Client: My target is a class I SAM-dependent methyltransferase from Streptomyces. The site combines a strand, a helix and loops, mixing greasy side chains with arginines and backbone groups that need polar partners. How can an antibody Fv satisfy both kinds of surface?

Target: MSLFESAAVDYARHRPGIPDEVVRLLAGVLEGIDRPVLLDLGAGTGQVPAALVPAMPRIARVDLVDADEGMLREAAARLPSLPSAGTIAFHTMPAEEFTTPHAGYRNRRRIIT

Starting design: VH: QVQLQQSDAELVKPGASVKISCKASGYKNEIQPIHWAKQKPEQGLEWIGYILPGLKLLKYNEKFKGKATLTADKSSSTAYMQLNSLTSEDSAVYFCKRYDFEHWGQGTTLTVSS VL: DIQMTQSPASLSVSVGETVTITCRASENVNKQIAWYQQKQGKSPQLLVYAASMLADGVPSRFSGSGSGTQYSLKINSLQSEDFGSYYCQHFSDNPYTFGGGTRLEIK

A model of the two together, with the target as the first chain:
Amino acid sequence: MSLFESAAVDYARHRPGIPDEVVRLLAGVLEGIDRPVLLDLGAGTGQVPAALVPAMPRIARVDLVDADEGMLREAAARLPSLPSAGTIAFHTMPAEEFTTPHAGYRNRRRIIT
Amino acid sequence: QVQLQQSDAELVKPGASVKISCKASGYKNEIQPIHWAKQKPEQGLEWIGYILPGLKLLKYNEKFKGKATLTADKSSSTAYMQLNSLTSEDSAVYFCKRYDFEHWGQGTTLTVSS
Amino acid sequence: DIQMTQSPASLSVSVGETVTITCRASENVNKQIAWYQQKQGKSPQLLVYAASMLADGVPSRFSGSGSGTQYSLKINSLQSEDFGSYYCQHFSDNPYTFGGGTRLEIK
Repeated sequence: MSLFESAAVDYARHRPGIPDEVVRLLAGVLEGIDRPVLLDLGAGTGQVPAALVPAMPRIARVDLVDADEGMLREAAARLPSLPSAGTIAFHTMPAEEFTTPHAGYRNRRRIIT
Repeated sequence: QVQLQQSDAELVKPGASVKISCKASGYKNEIQPIHWAKQKPEQGLEWIGYILPGLKLLKYNEKFKGKATLTADKSSSTAYMQLNSLTSEDSAVYFCKRYDFEHWGQGTTLTVSS
Repeated sequence: DIQMTQSPASLSVSVGETVTITCRASENVNKQIAWYQQKQGKSPQLLVYAASMLADGVPSRFSGSGSGTQYSLKINSLQSEDFGSYYCQHFSDNPYTFGGGTRLEIK
């Protein structure tokens, strides 16, 4: 993953309400990636996927990771059209404990937040 | 890869209840919505609802509130749908499916007969 | 509830022909729509999600298109394995209703 992609995703994660400029930049990055995966480490209440997924229909999979089950429950409620991307999954664990899922993950490029 | 294995076909009498299971294999540590759908012979599909195991979030099609009760056991990776007060109108094939819809169970045929 | 009006209900065509199946939503579903194929006695299988994205392993002769309230599934150069039933489903709002289905039969 390029330094640019990583930095842009980290910025989006730390801000309530993601600026349109950041959304456009990330959408541009995804245009070059076939069937991308959005991985939101420390997802909180899901602000990042809520802003990005509607603008990026090519996202094949979204994974939200947070140790706080209550935060993930709120994130799941915030994403009322859960099937707007191909797959969405939730992981109640510390971000540092998350490991990539099975082999299907390695066939896809990732955006990590 | 991921497989959804549903419980065997059921033949039951009117007024009874049945509990259909849907066990997921593969991604045991992840939480995805498990959807349920009904298909009567020679008829289309109806969405019943979903449950998000472990996060205590669920949604029902209003048509199926009171008829269907969705539960899940995260430790066994199994979702359940209980159907109550069965009538012949409940005779159908019932499917569970993951959010991605690429992972459907094989279906459970329910026959309600006097 | 958002209604999904799927047409035609059935269609007889020959191998090699091109088929278009349509779904009209009673409200804007904002491309939150999937298409499934179901062979007799089997579970449905995903063909298209998000109106136009092919699922993994789906042949390129299948394509989805549309926006707003009008959506289509197109099958170019039909193969013998393509006969069966097809359904659309929206995911815009609860309940996530299916279209009534299209039975595609060999002529």

Consultant: We can take it mutation by mutation. All structures and effects here come from comparing computed models, not from measurement. H: and L: mark the antibody's heavy and light chains, and unprefixed residues are the target's. Numbering runs sequentially along each chain. Each step is compared with the working design, the best so far.

Client: What happens with H:Tyr27Phe, H:Tyr50Glu and H:Leu55Ile?

Consultant: Predicted affinity is much lower. Originally, H:Tyr27 hydrogen-bonds to His102, H:Leu55 rests against Leu72 and Phe90, and H:Tyr50 has no steady contact. The mutant cannot be placed reliably, so contacts offer no explanation.

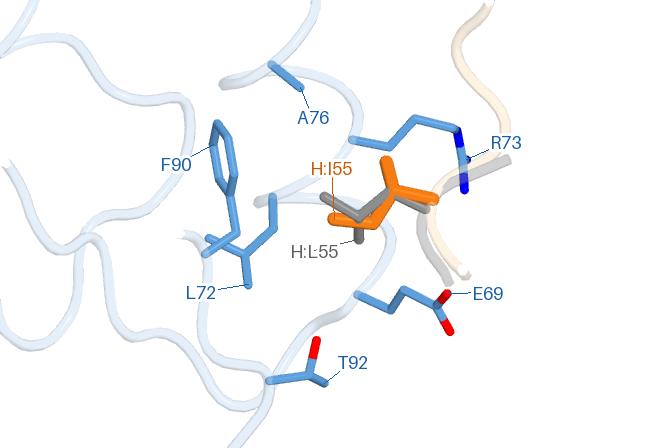
H:Leu55Ile near Leu72 and Phe90, with the old side chain gray, the new one orange and target residues blue. Each close-up shows one of several predicted models, with close polar atoms joined by dashes; a bond that most other predictions lack is treated as absent in the text.

Client: And H:Tyr27Met, H:Leu55Glu and L:Asp56Lys?

Consultant: The predicted effect is strongly negative, with no trustworthy binding geometry. L:Asp56 forms salt bridges with Arg35 and Arg108, which lysine would plausibly repel, while glutamate would bring charge to a greasy patch.

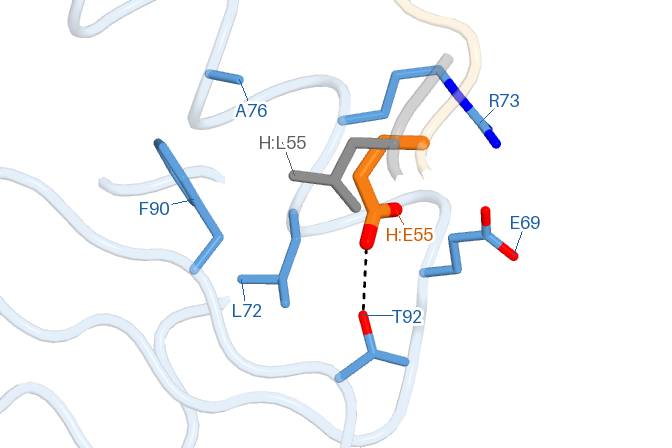
H:Leu55Glu beside Leu72, Arg73 and Phe90.

Client: How about H:Tyr50Leu, H:Leu55Gln and H:Phe101Tyr?

Consultant: That variant is predicted to bind far more weakly, and its placement is uncertain. Of the replaced residues, only H:Leu55 has steady target contacts, making it a suspect, though the others could support the antibody's own shape. The starting design stays.

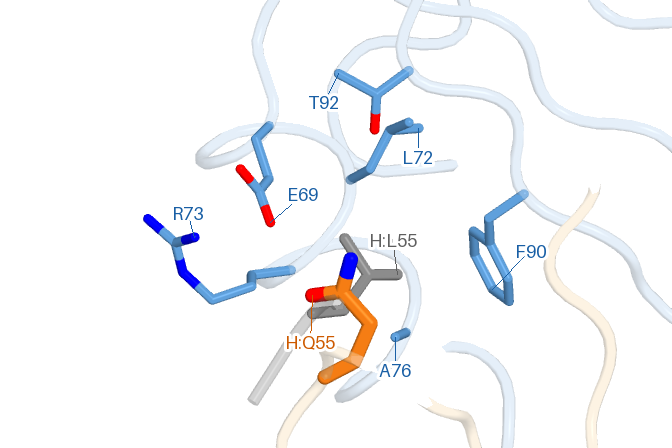
H:Leu55Gln with Leu72, Arg73 and Phe90.

Client: What about H:Gln32His, H:Pro33Tyr and H:Tyr99Asp?

Consultant: Predicted affinity is higher, and this becomes the working design. Where proline only grazes the target, H:Tyr33 lies against Ala76, Pro80, Ile88 and Phe90 and hydrogen-bonds to the Ala76 backbone. H:His32 retains glutamine's contact with Ala89, H:Asp99 gives up tyrosine's contact with Ala85, and both hydrogen-bond to the Ile88 backbone. The trio seems to fill a nonpolar space while satisfying the strand's polar groups, though credit cannot be divided.

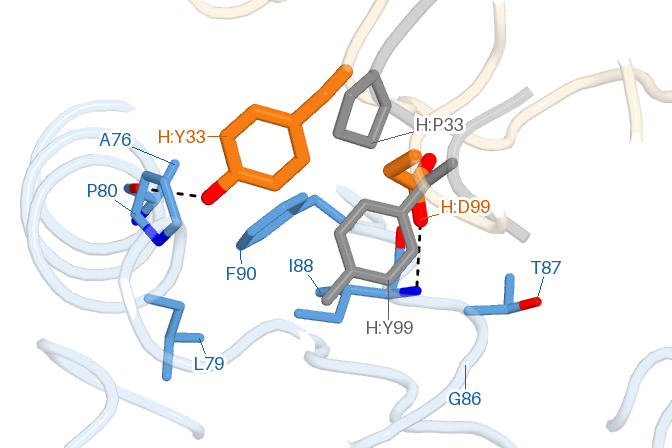
H:Tyr99Asp and H:Pro33Tyr among Ala76, Pro80, Ile88 and Phe90.

Client: From there, what do H:Tyr33Ala, H:Leu52Thr and H:Asp100Ser do?

Consultant: They lower predicted affinity. The ring's broad contact disappears, as do those of H:Leu52 with Phe90 and H:Asp100 with Thr87. The smaller replacements probably cannot reach the target.

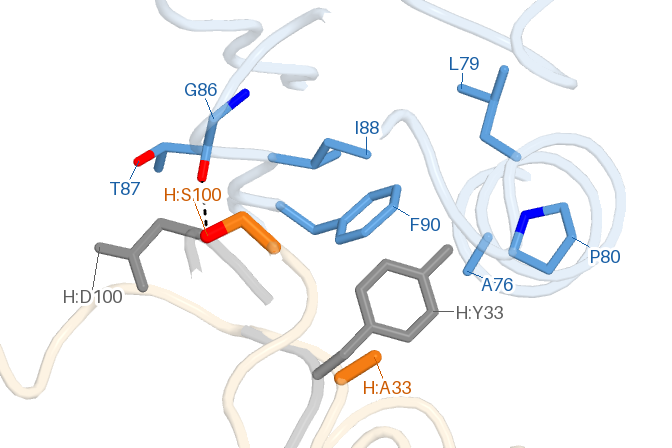
H:Tyr33Ala and H:Asp100Ser near Ala76, Thr87 and Ile88.

Client: Suppose we take H:Leu55Tyr, H:Asp99Leu and L:Met53Tyr.

Consultant: The antibody is predicted to bind more weakly. H:Tyr55 keeps leucine's contacts, reaches Glu69 and hydrogen-bonds to Thr92, while L:Tyr53 touches Pro57 and Arg58 as methionine does. However, H:Leu99 cannot hydrogen-bond to the Ile88 backbone, and H:His32 lets go of it too. Those losses may outweigh the added contact.

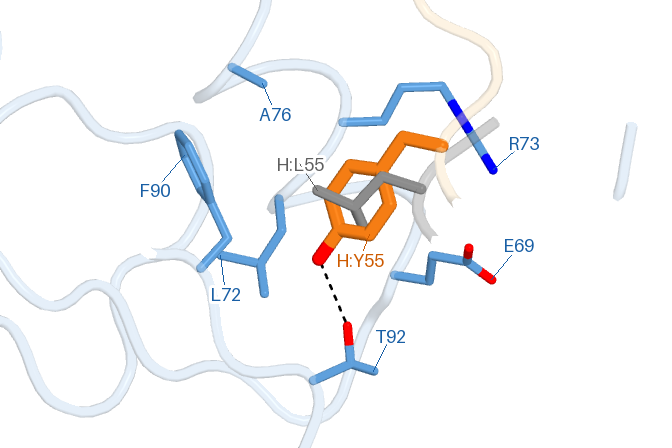
H:Leu55Tyr with Glu69, Leu72, Phe90 and Thr92.

Client: What of H:Glu30Tyr, H:Asp99Tyr and L:Asp56Glu?

Consultant: The predicted effect is negative. H:Tyr30 leans on Arg61 without glutamate's salt bridge, and L:Glu56 touches Arg35 without aspartate's. H:Tyr99 trades the Ile88 hydrogen bond for contact with Ser84. Mere contact seems a poor substitute for polar pairing here.

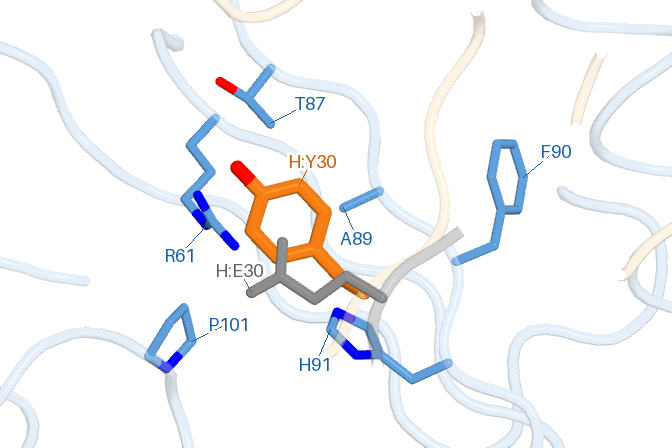
H:Glu30Tyr beside Arg61, Ala89 and His91.

Client: And H:His32Thr, H:Leu57Val and L:Phe91Tyr?

Consultant: Predicted affinity is lower. H:Thr32 preserves the Ile88 hydrogen bond but loses Ala89, and the shorter H:Val57 keeps Arg73 and Ala76 but loses Ala77. L:Tyr91 meets Pro83 just as phenylalanine does. Thinner coverage of strand and helix may be responsible.

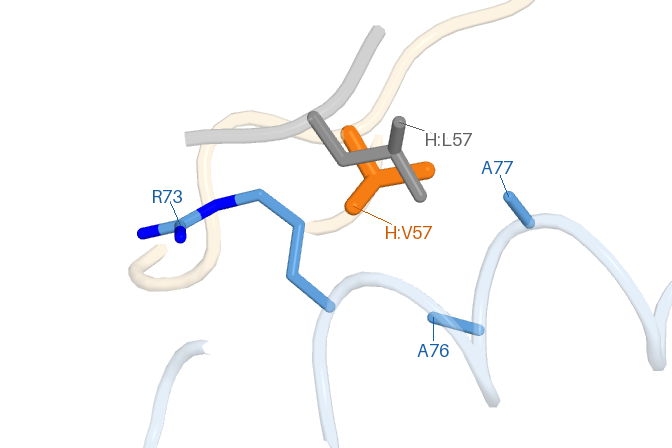
H:Leu57Val facing Arg73, Ala76 and Ala77.

Client: How do H:Leu52Val, L:Met53Ile and L:Phe91Tyr fare?

Consultant: This combination is predicted to bind more tightly, so all three mutations join the working design. H:Val52 shifts from Phe90 to Ala76, and L:Ile53 keeps Arg58 while releasing Pro57. L:Tyr91 still meets Pro83 and now also lies against Ser81, hydrogen-bonding to it through its own backbone. Elsewhere, H:Lys56 gains a salt bridge with Glu69. Since L:Phe91Tyr also appears in the previous step, I infer a better joint fit rather than a benefit from its hydroxyl alone.

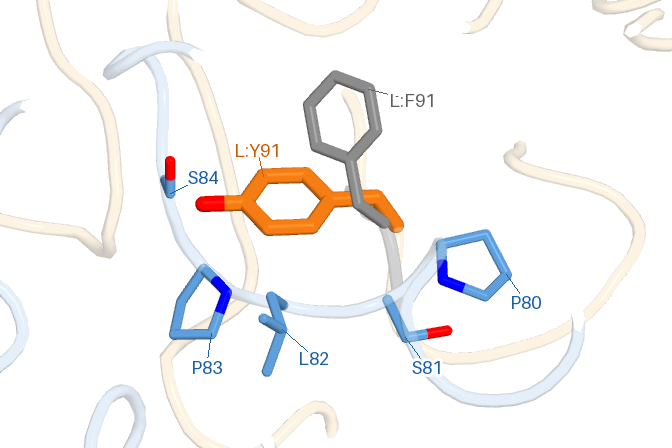
L:Phe91Tyr alongside Ser81 and Pro83.

Client: What follows from H:Tyr33Asp, H:Tyr50Ala and L:Tyr96Arg?

Consultant: Predicted affinity is far lower, and no dependable arrangement emerges. In the working design, H:Tyr33 and H:Tyr50 both contact Pro80, which L:Tyr96 brushes. Removing these rings and adding charges probably suits that nonpolar surface badly.

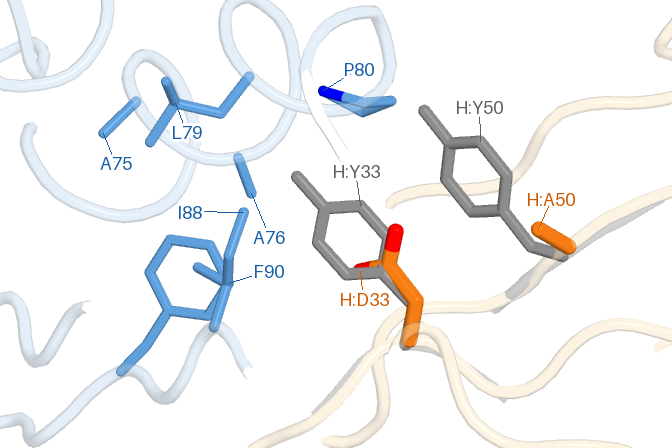
H:Tyr33Asp and H:Tyr50Ala near Ala76, Pro80 and Phe90.

Client: And H:Glu30Asn, H:Ile31Val and H:Tyr50Ile?

Consultant: These have a large negative predicted effect. H:Val31 preserves isoleucine's backbone pairing and side-chain contact with Phe90, and H:Ile50 still meets Pro80. Neutral H:Asn30, though, loses Arg61, Ala89 and His91. That is the most visible damage, although the Glu69 salt bridge also goes.

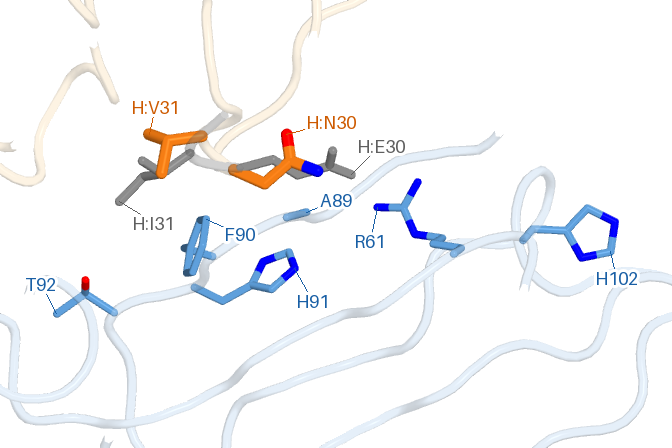
H:Ile31Val and H:Glu30Asn with Arg61, Phe90 and His91.

Client: What about H:Gly54Leu, L:Asp56His and L:Tyr91Lys?

Consultant: The result is predicted to bind much more weakly. H:Leu54, like glycine, hardly reaches Glu69. L:His56 touches Arg35 but forfeits the arginine salt bridges, and L:Lys91 loses the ring's hold on Ser81 and Pro83. Both light-chain footholds appear to loosen.

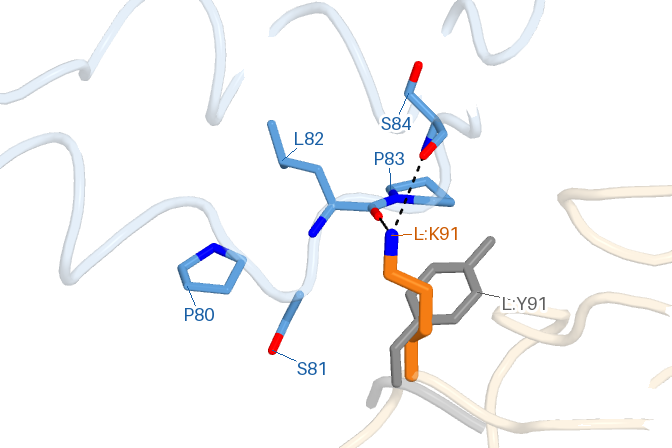
L:Tyr91Lys next to Ser81 and Pro83.

Client: Take H:Glu30Tyr, H:Lys56Arg and H:Leu57Ala.

Consultant: Predicted affinity is sharply lower. H:Tyr30 keeps Ala89 and His91 but loses the Arg61 salt bridge. H:Arg56 still pairs with Glu69, yet sits near the like charge of Arg73, and H:Ala57 falls short of leucine's contact with Ala76 and Ala77. Each could contribute.

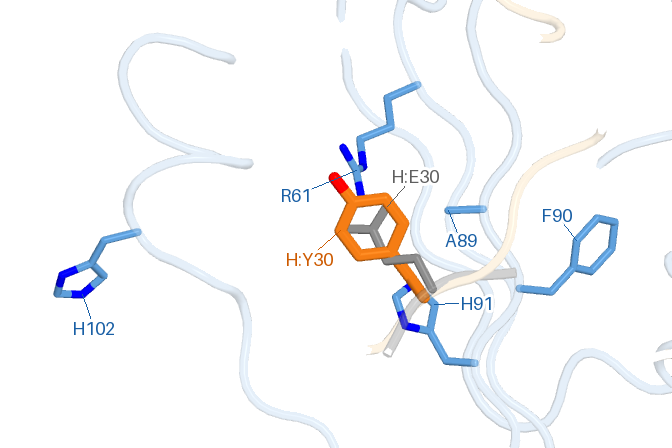
H:Glu30Tyr near Arg61, Ala89 and His91.

Client: How about H:His32Met, H:Asp99Ile and L:Tyr96Val?

Consultant: Here the predicted effect is negative. H:Met32 touches Thr87 and Ala89, H:Ile99 touches Pro80, Pro83 and Ile88, and L:Val96 loses tyrosine's faint contact with the loop. The hydrogen bonds from H:His32 and H:Asp99 to the Ile88 backbone are gone, and extra nonpolar contact apparently fails to compensate.

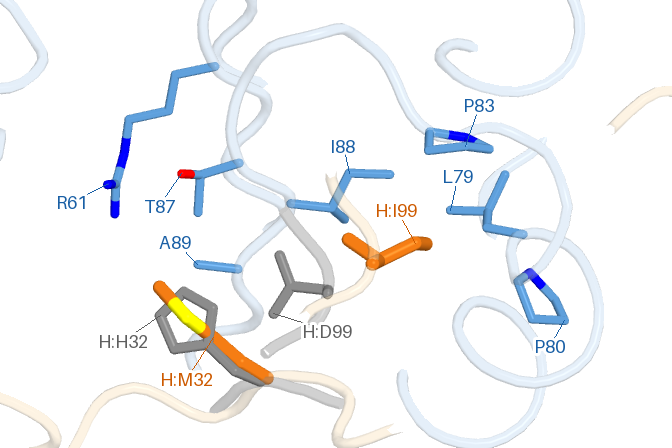
H:Asp99Ile and H:His32Met around Pro80, Ile88 and Ala89.

Client: And H:Phe101Trp, L:Tyr49Asn and L:Asp56Glu?

Consultant: Predicted affinity is essentially unchanged, so the working design stays. H:Trp101 just skims Pro80, where phenylalanine has no steady contact. L:Asn49 exchanges a hydrogen bond with Arg35 for one with the Ser84 backbone, and L:Glu56 keeps the salt bridge to Arg108 but not Arg35. Gains and losses may cancel.

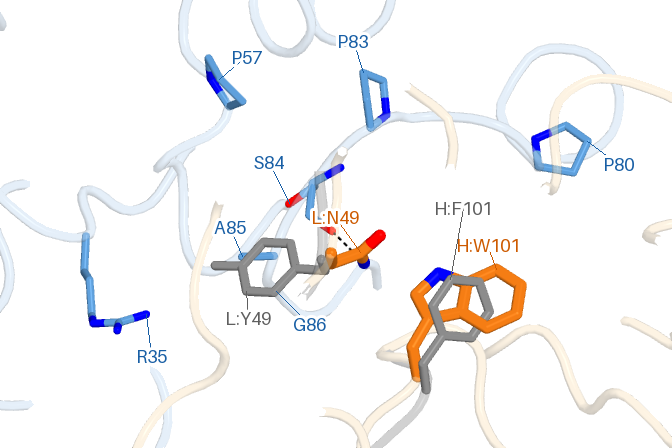
L:Tyr49Asn and H:Phe101Trp with Arg35, Pro80 and Ser84.

Client: What do H:Ile31Leu, H:His32Leu and L:Asp56Glu give?

Consultant: A design predicted to bind far more weakly. H:Leu31 maintains the Phe90 contacts. H:Leu32 still touches Ala89 but loses the Ile88 hydrogen bond, as does H:Asp99. L:Glu56 again holds only Arg108, which is tolerated in the previous step, so suspicion falls on the heavy-chain mutations.

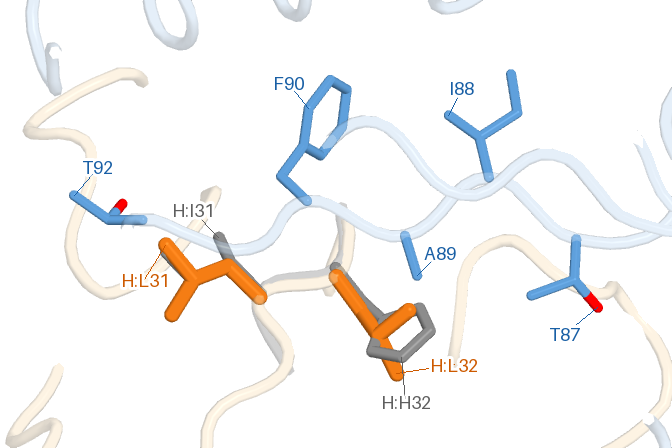
H:Ile31Leu and H:His32Leu along Ile88, Ala89 and Phe90.

Client: Which design comes out best overall?

Consultant: The one carrying H:Gln32His, H:Pro33Tyr, H:Leu52Val, H:Tyr99Asp, L:Met53Ile and L:Phe91Tyr. Its predicted affinity is much higher than the starting design's, with moderate confidence in the modelled interface.

Final design: VH: QVQLQQSDAELVKPGASVKISCKASGYKNEIHYIHWAKQKPEQGLEWIGYIVPGLKLLKYNEKFKGKATLTADKSSSTAYMQLNSLTSEDSAVYFCKRDDFEHWGQGTTLTVSS VL: DIQMTQSPASLSVSVGETVTITCRASENVNKQIAWYQQKQGKSPQLLVYAASILADGVPSRFSGSGSGTQYSLKINSLQSEDFGSYYCQHYSDNPYTFGGGTRLEIK

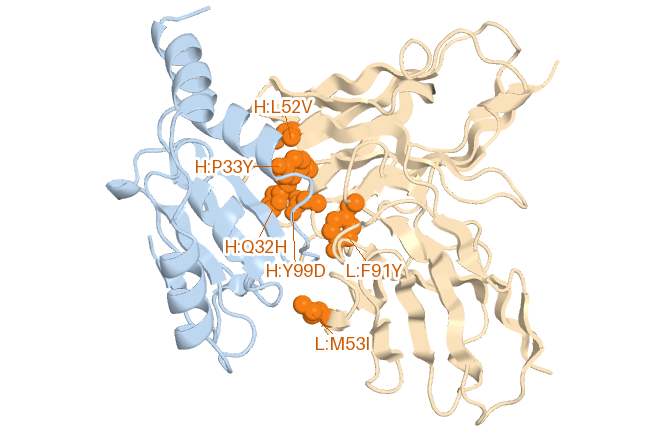
The whole final complex, with the target pale blue, the binder pale orange and side chains that differ from the start as orange spheres.

Client: So what does this target want from a binder?

Consultant: The predictions favor hydrogen bonds along the strand, with nonpolar contact beside it, although mutations come in groups and individual roles are inferred. H:Ile31 pairs backbones with Phe90, while polar H:His32 and H:Asp99 engage the Ile88 backbone. The large ring of H:Tyr33 spans helix and strand. H:Val52, H:Leu55 and H:Leu57 cover the helix with aliphatic side chains, and H:Tyr50 and L:Tyr91 set rings against Pro80 and Pro83.

Around that core, they favor complementary charges: H:Glu30 for Arg61, an acid at L:56 for Arg35 and Arg108, and H:Lys56 for Glu69. They argue against removing those acids, putting greasy side chains at H:32 or H:99, shrinking H:Tyr33 or H:Leu57, and replacing H:Tyr50 or H:Leu55. On this surface, added contact does not appear to repay a lost backbone hydrogen bond or salt bridge.